Engineer: The target is an aspartyl protease from Bacillales.

Target sequence: MQIEYAHNLLQTSMTICYKGRSLTIGNLVIDTGAAHSLLSSDIVSEIGIKFENGDKLVRSFGIGGEEYSFQKQVEQIQLGSLVINDIRMDFGIFHDDINHINGLIGLDILKGGNMIIDLQQMQMYPASSA

Starting binder sequence: NNIDPNDTDDQNKFFKLYALLQRYRELFEGSKAVMELADSPLDVEIMAEFMKEHPKEFRSALSKLKKDEKSLSKKQKELLSFFIEFIKSLQ

This is the structural model for those sequences.
Amino acid sequence: MQIEYAHNLLQTSMTICYKGRSLTIGNLVIDTGAAHSLLSSDIVSEIGIKFENGDKLVRSFGIGGEEYSFQKQVEQIQLGSLVINDIRMDFGIFHDDINHINGLIGLDILKGGNMIIDLQQMQMYPASSA
Amino acid sequence: NNIDPNDTDDQNKFFKLYALLQRYRELFEGSKAVMELADSPLDVEIMAEFMKEHPKEFRSALSKLKKDEKSLSKKQKELLSFFIEFIKSLQ
Repeated sequence: MQIEYAHNLLQTSMTICYKGRSLTIGNLVIDTGAAHSLLSSDIVSEIGIKFENGDKLVRSFGIGGEEYSFQKQVEQIQLGSLVINDIRMDFGIFHDDINHINGLIGLDILKGGNMIIDLQQMQMYPASSA
Repeated sequence: NNIDPNDTDDQNKFFKLYALLQRYRELFEGSKAVMELADSPLDVEIMAEFMKEHPKEFRSALSKLKKDEKSLSKKQKELLSFFIEFIKSLQ
């Protein structure tokens, strides 16, 4: 799949499926320094992914203090040819000082999917598809 | 102005407020009611009841955050305005 260099960051798109609805989310930073992926709660609300009472909260420390996200199990994510079913995803708030970023794809997906990042071809794909 | 604790849009606003209070926690250390809410589990009914019981304190705290914190996004300022008006409607 194609990856883009924009705003000094490697970015791509991912499709998420939740309760029979799908959304393709662009401007996701490929972040090998992040242990966990995080998606903007604002963009996913379009397909009904919202905080509900009883959702598990994930606490983390970011620049400026404590950060909170909520977890949902989603039916599927698709990152190019990588398809992961029944995955728990974190959804939180991205601050406006991150230009047009809708989330981070971290090692939970990148390592879990055995992803190859080819900066010469500006492509990303699972090693099993090579 | 009407908040429904079973409505997912309203629950999501309370999550965002809760997250914002945690991010700026040090600004609220002088407000017992705000700190007690921030130390409580995230629950829409509990948060709404706290605001109803302490409307002046919460209005003052949220208004001060909105006015004084320069790093707030437009969406965060809109969220604070929503809750300030919600609390005002409870009085």

Analyst: Every structure and binding outcome here is a computer prediction, not a measurement.

Engineer: Where does a design with A19S land relative to the starting binder?

Analyst: Above it in predicted binding, so it becomes the template for further swaps. Position 19, in the binder's first helix, only grazes the target's Y68 and I93 as either alanine or serine. Serine adds a small hydroxyl, but the contacts don't explain the gain.

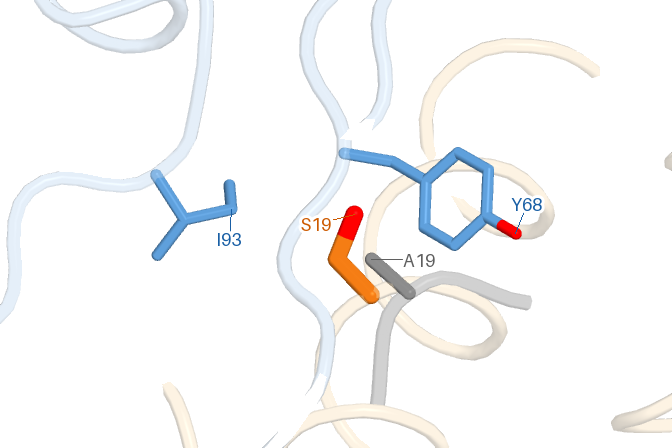
A19S beside the target's Y68 and I93, with the old side chain gray, the new one orange and target residues blue. Only one of the repeated predictions is pictured each time, with dashes for its possible hydrogen bonds; the discussion ignores those that don't recur across predictions.

Engineer: Should E45F be avoided?

Analyst: No, it boosts predicted binding and joins the template. The glutamate, in the binder's third helix, has no lasting contact with the target, whereas phenylalanine rests against the target's N53. Covering that loop with a broad ring seems to outweigh the contact lost between the binder's Q11 and the target's E52.

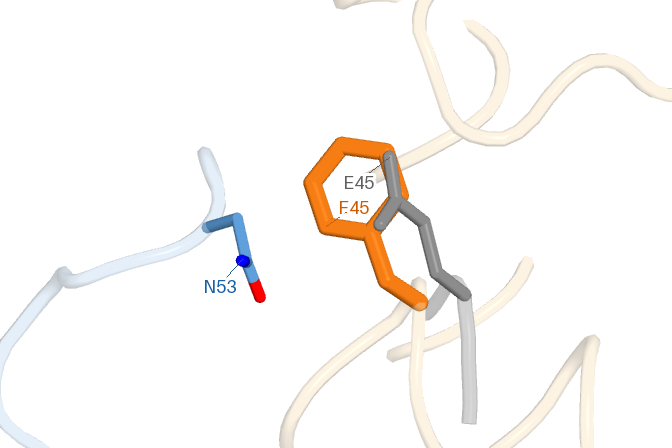
E45F with the target's N53.

Engineer: What does Q22N do to binding?

Analyst: It weakens predicted binding sharply, so the template stays. Q22, in the first helix, lies against the target's Y68. Asparagine has the same amide on a shorter arm and may not reach the ring, though the variant has no reliable bound arrangement to check.

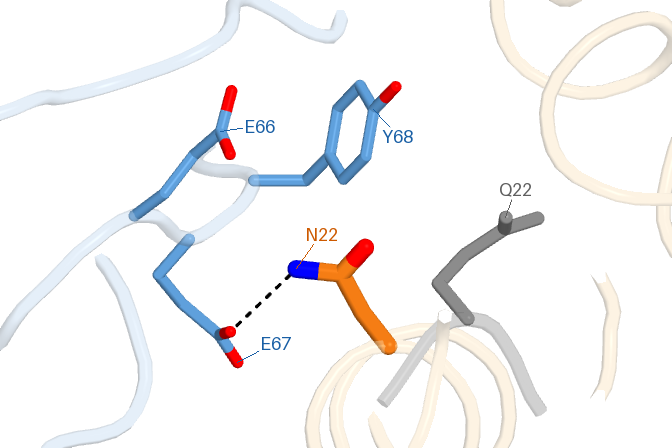
Q22N near the target's E66, E67 and Y68.

Engineer: What's your best estimate for Q22N, R23H and Q76E together: stronger, weaker or preserved binding?

Analyst: Much weaker, by this estimate, and the placement is uncertain. In the template, R23 in the first helix forms a salt bridge with the target's E67 and leans on its H95, which Q76 in the fifth helix just brushes. Q22N is damaging enough alone, so this says little about the other two.

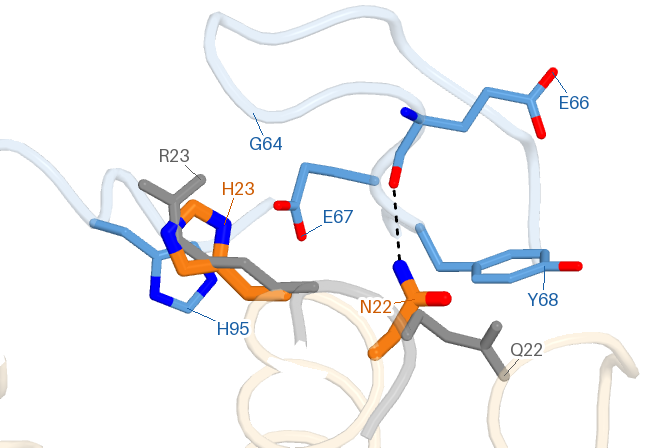
R23H and Q22N near the target's E66, E67, Y68 and H95.

Engineer: True or false: combining D9E, Q11V and Q22W would boost affinity.

Analyst: False; predicted affinity falls steeply, with no dependable docking. All three sit in the first helix, where D9 pairs with the target's K50, Q11 hydrogen-bonds to the backbone of its N53, and Q22 meets its Y68. Valine's side chain cannot make that hydrogen bond and tryptophan is much bulkier than glutamine, but the blame can't be separated.

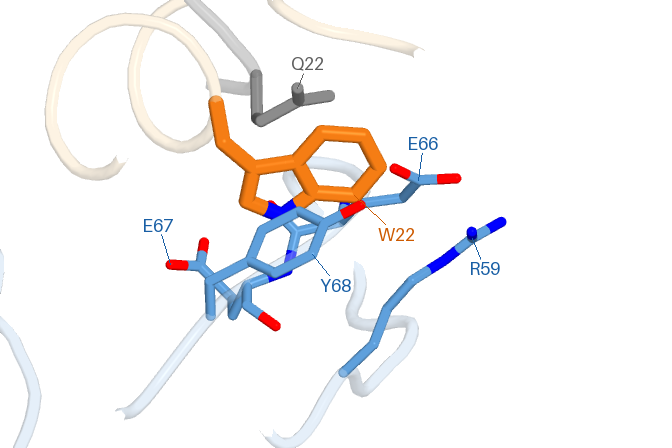
Q22W overlaid on the template's pose, near the target's R59, E66, E67 and Y68.

Engineer: Where does the M51F design land against the template?

Analyst: Far below it in the predictions, without a clear binding position. The binder's M51, in the third helix, makes no sustained contact with the target, so contacts offer no explanation. A rigid ring replacing flexible methionine might disturb the binder's own packing.

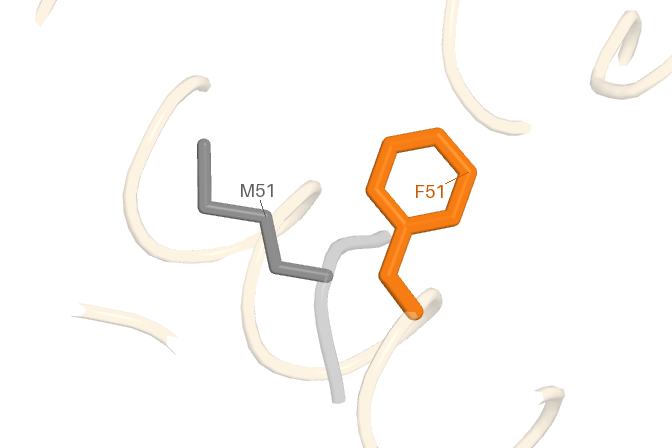
M51F, with no target residue close enough to draw.

Engineer: Should R23H on its own be avoided?

Analyst: Yes, on this template predicted binding drops heavily, and the complex is poorly defined. Arginine's long, positive side chain reaches the target's E67 and lies along its H95. Histidine is shorter and mostly neutral, so it probably gives up the salt bridge without enough in return.

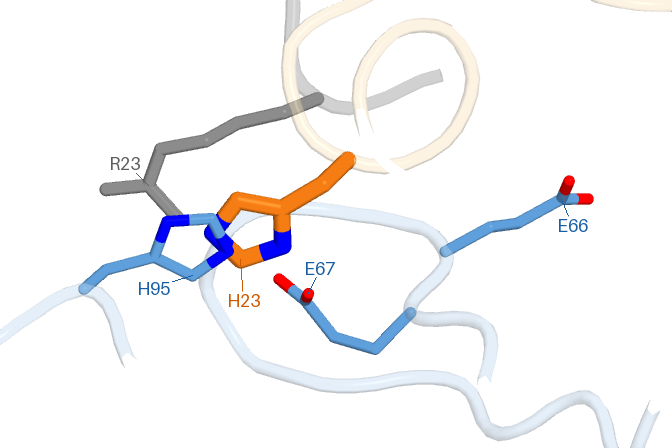
R23H overlaid on the template's pose, near the target's E66, E67 and H95.

Engineer: What do K16Q, S19R and D43N do together?

Analyst: They greatly weaken modelled binding and leave the docking unresolved. K16, in the first helix, forms a salt bridge with the target's D42 and touches its I93. Glutamine removes that charge, while arginine could crowd the space by the target's Y68 and I93. The binder's loop residue D43 only skims the target's N53. Any of the three could contribute.

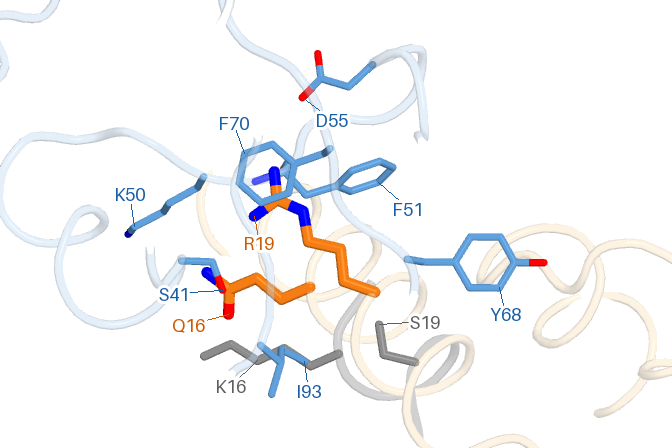
K16Q and S19R overlaid on the template's pose, near the target's K50, F51, Y68, F70 and I93.

Engineer: Would you estimate that L37A strengthens, weakens or preserves binding?

Analyst: Weakens it greatly, by this estimate, with no trustworthy placement. L37 sits in the binder's second helix and has no regular target contact to lose. Trimming leucine to alanine may remove hydrophobic support that holds the helices in position.

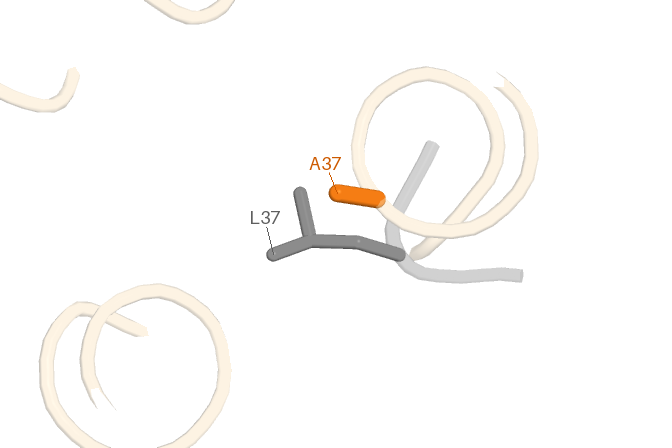
L37A, with no target residue within drawing range.

Engineer: True or false: L42F with D43G would raise affinity.

Analyst: False; computed affinity goes far down, and no convincing complex emerges. The binder's L42, in the loop before the third helix, nestles against the target's F51 and L57, while its neighbor D43 hardly meets the target. Phenylalanine may fit that patch poorly, or glycine may make the loop too flexible.

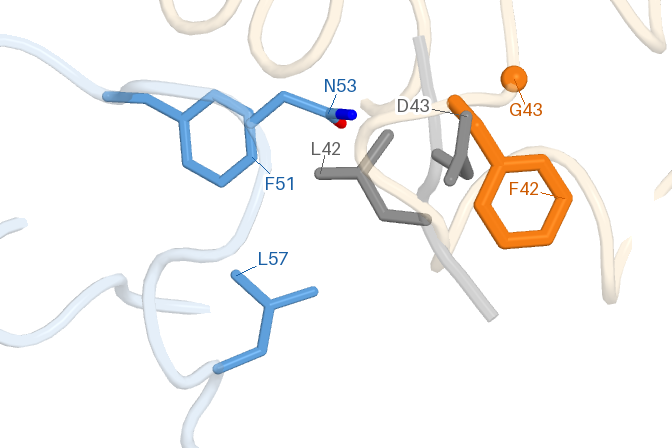
L42F and D43G overlaid on the template's pose, near the target's F51, N53 and L57.

Engineer: Where does V44I land relative to the template?

Analyst: Far below it in predicted binding, with its position in doubt. V44, in the third helix, sits against the target's N53 and hydrogen-bonds to it through its own backbone. Isoleucine adds just one carbon, which suggests a fit so close that extra bulk pushes the partners apart.

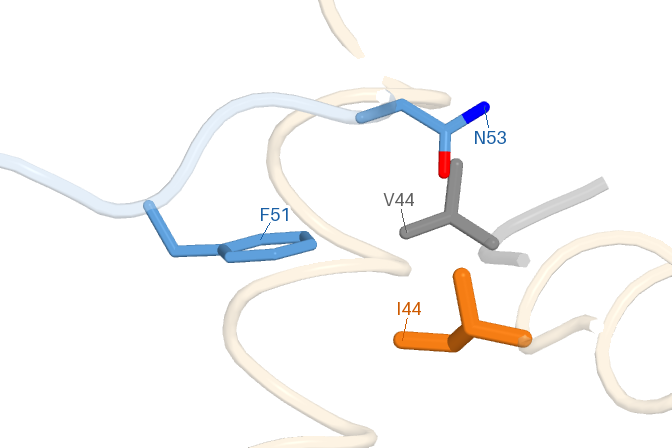
V44I overlaid on the template's pose, near the target's F51 and N53.

Engineer: Is F15N a swap to avoid?

Analyst: Yes, expected binding drops drastically, and no stable pose is predicted. From the first helix, F15 fills a largely hydrophobic pocket formed by the target's F51, L57, Y68, S69, F70 and I93. Small, polar asparagine would likely leave much of it empty and bury an amide among nonpolar groups.

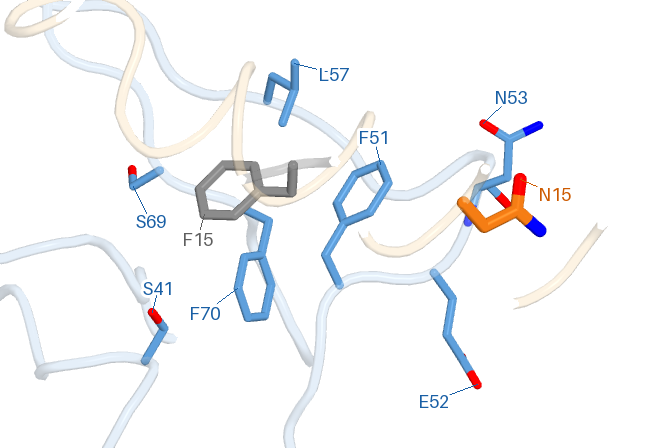
F15N overlaid on the template's pose, near the target's F51, L57, S69 and F70.

Engineer: What does the combination of S19A, R23F and L27V do?

Analyst: It weakens predicted binding severely and leaves the interface undefined. In the first helix, S19A undoes the earlier gain, R23F removes the charge that pairs with the target's E67, and L27V shrinks a residue with no persistent target contact. Losing the salt bridge is a plausible cause, but it isn't isolated.

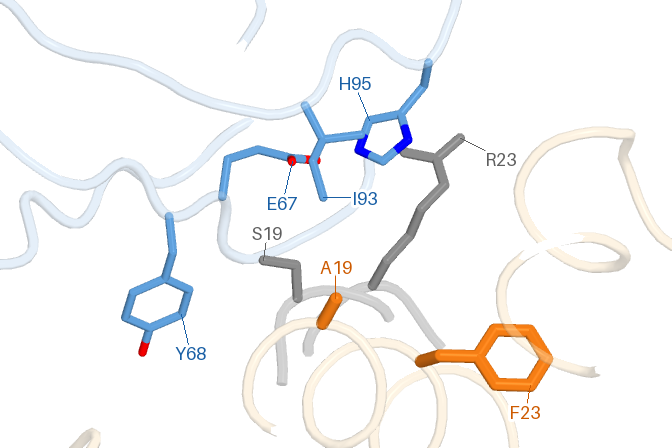
R23F and S19A overlaid on the template's pose, near the target's E67, Y68, I93 and H95.

Engineer: What's your estimate for R23H, Q76E and E85D together: does binding strengthen, weaken or hold?

Analyst: It strengthens greatly, by this estimate, and all three enter the template. H23 trades arginine's salt bridge for hydrogen bonds to the target's E67 and D96, and still rests on its H95. E76 now hydrogen-bonds to that H95, which glutamine only brushed, and so does the binder's S19. Position 85, in the fifth helix, has no steady contact either way.

R23H alone is strongly unfavorable, so its value depends on its company. The likeliest reading is a cooperative polar network around the target's H95, though a role for E85D can't be excluded.

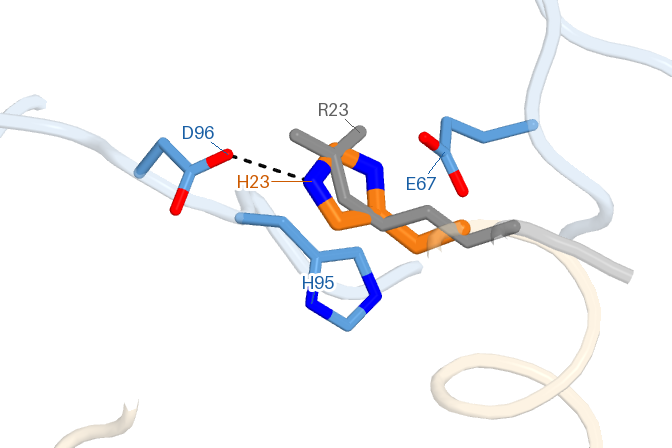
R23H with the target's E67, H95 and D96.

Engineer: True or false: Y18H with L42P would boost affinity.

Analyst: True, predicted affinity goes up, and both swaps carry forward. H18, in the first helix, keeps tyrosine's contact with the target's Y68. Position 42 shifts from the target's F51 and L57 to its L57 and Y68, and the binder's P41 now meets Y68 too. Proline may stiffen the loop against that ring, though neither swap is tested alone. The gain comes despite the binder's F15 losing touch with L57, Q22 leaving Y68, and E76 losing its hydrogen bond to H95.

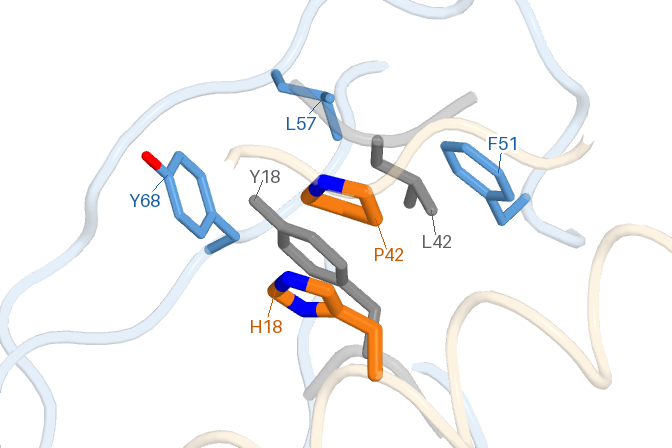
L42P and Y18H with the target's F51, L57 and Y68.

Engineer: Where does a design with K16R and P42D land?

Analyst: Far below the template in predicted binding. R16 keeps lysine's salt bridge to the target's D42 and its contact with I93, but aspartate at binder position 42 loses proline's hold on the target's L57 and Y68. A charge beside that hydrophobic patch is the likelier culprit. The binder's Q11, F15 and Q22 regain contacts with the target's E52, L57 and Y68 respectively, without making up the loss.

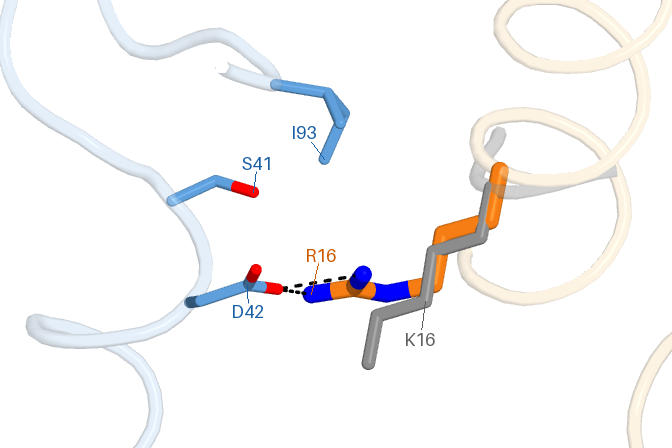
K16R with the target's S41, D42 and I93.

Engineer: Should Q11R be avoided?

Analyst: Yes, computed binding plunges, and the placement becomes unreliable. Q11 tucks against the target's N53 and hydrogen-bonds to its backbone. Arginine can donate hydrogen bonds too, but its length and charge probably don't suit that geometry.

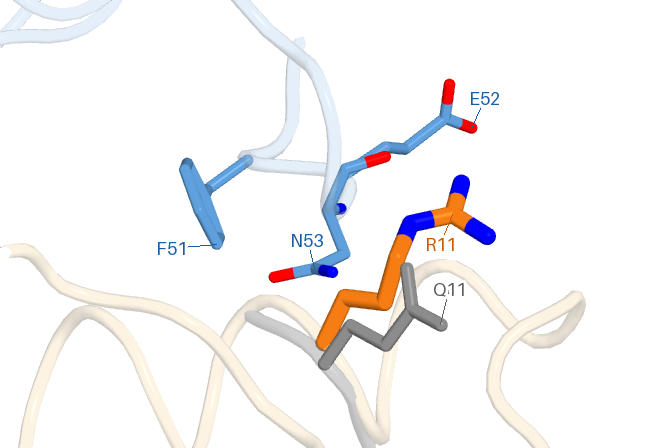
Q11R overlaid on the template's pose, near the target's F51, E52 and N53.

Engineer: What do P42L and E53K do to binding?

Analyst: They weaken it greatly in the prediction, and the binder shifts on the target. The restored leucine touches the target's F51 instead of its L57 and Y68, and the binder's F15 and P41 both lose Y68. That fits proline holding the loop in place, but the charge reversal at binder position 53, in the third helix and without steady target contact, could also matter.

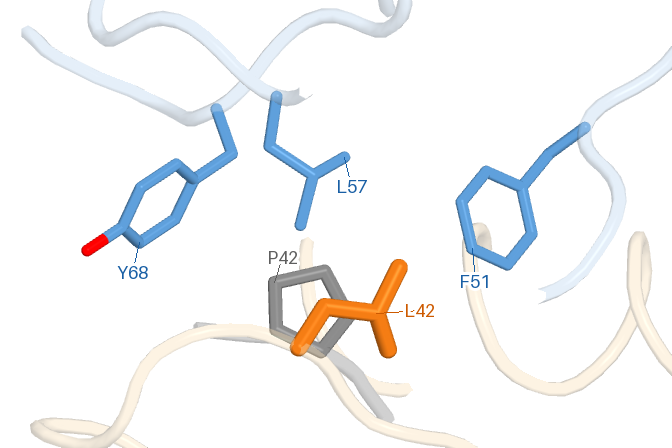
P42L with the target's F51, L57 and Y68.

Engineer: Which design is best overall?

Analyst: The one carrying Y18H, A19S, R23H, L42P, E45F, Q76E and E85D. Its predicted binding is far better than the starting binder's, and its interface is modelled with confidence.

Final binder sequence: NNIDPNDTDDQNKFFKLHSLLQHYRELFEGSKAVMELADSPPDVFIMAEFMKEHPKEFRSALSKLKKDEKSLSKKEKELLSFFIDFIKSLQ

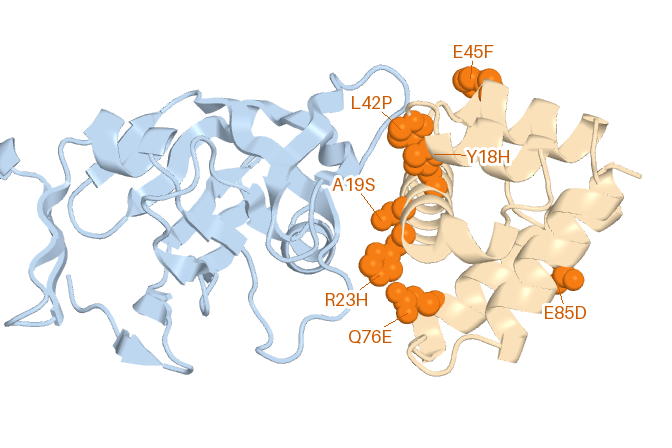
The whole final complex, with the target pale blue, the binder pale orange and side chains that differ from the start as orange spheres.

Engineer: What does this target want from a binder?

Analyst: The predictions favor a large aromatic at binder position 15, filling the pocket around the target's F51, Y68, F70 and I93, with H18, P41 and P42 gathered on its Y68. Along the target's loop from K50 to N53, they favor glutamine at 11, a compact valine at 44 and phenylalanine at 45, while the binder's N12 bonds to the backbone of F51. Opposite charges stay paired, binder D9 with target K50 and binder K16 with target D42. By the target's H95, they favor a small hydrogen-bonding serine at 19, and histidine at 23 when accompanied by E76 and D85.

They disfavor a small polar residue at 15, extra bulk at 44, arginine at 11, R23H alone and probably a charge at 42. Shortening Q22 fares badly where tested, as do L37A and M51F, which lie off the interface and may disrupt the fold that presents it.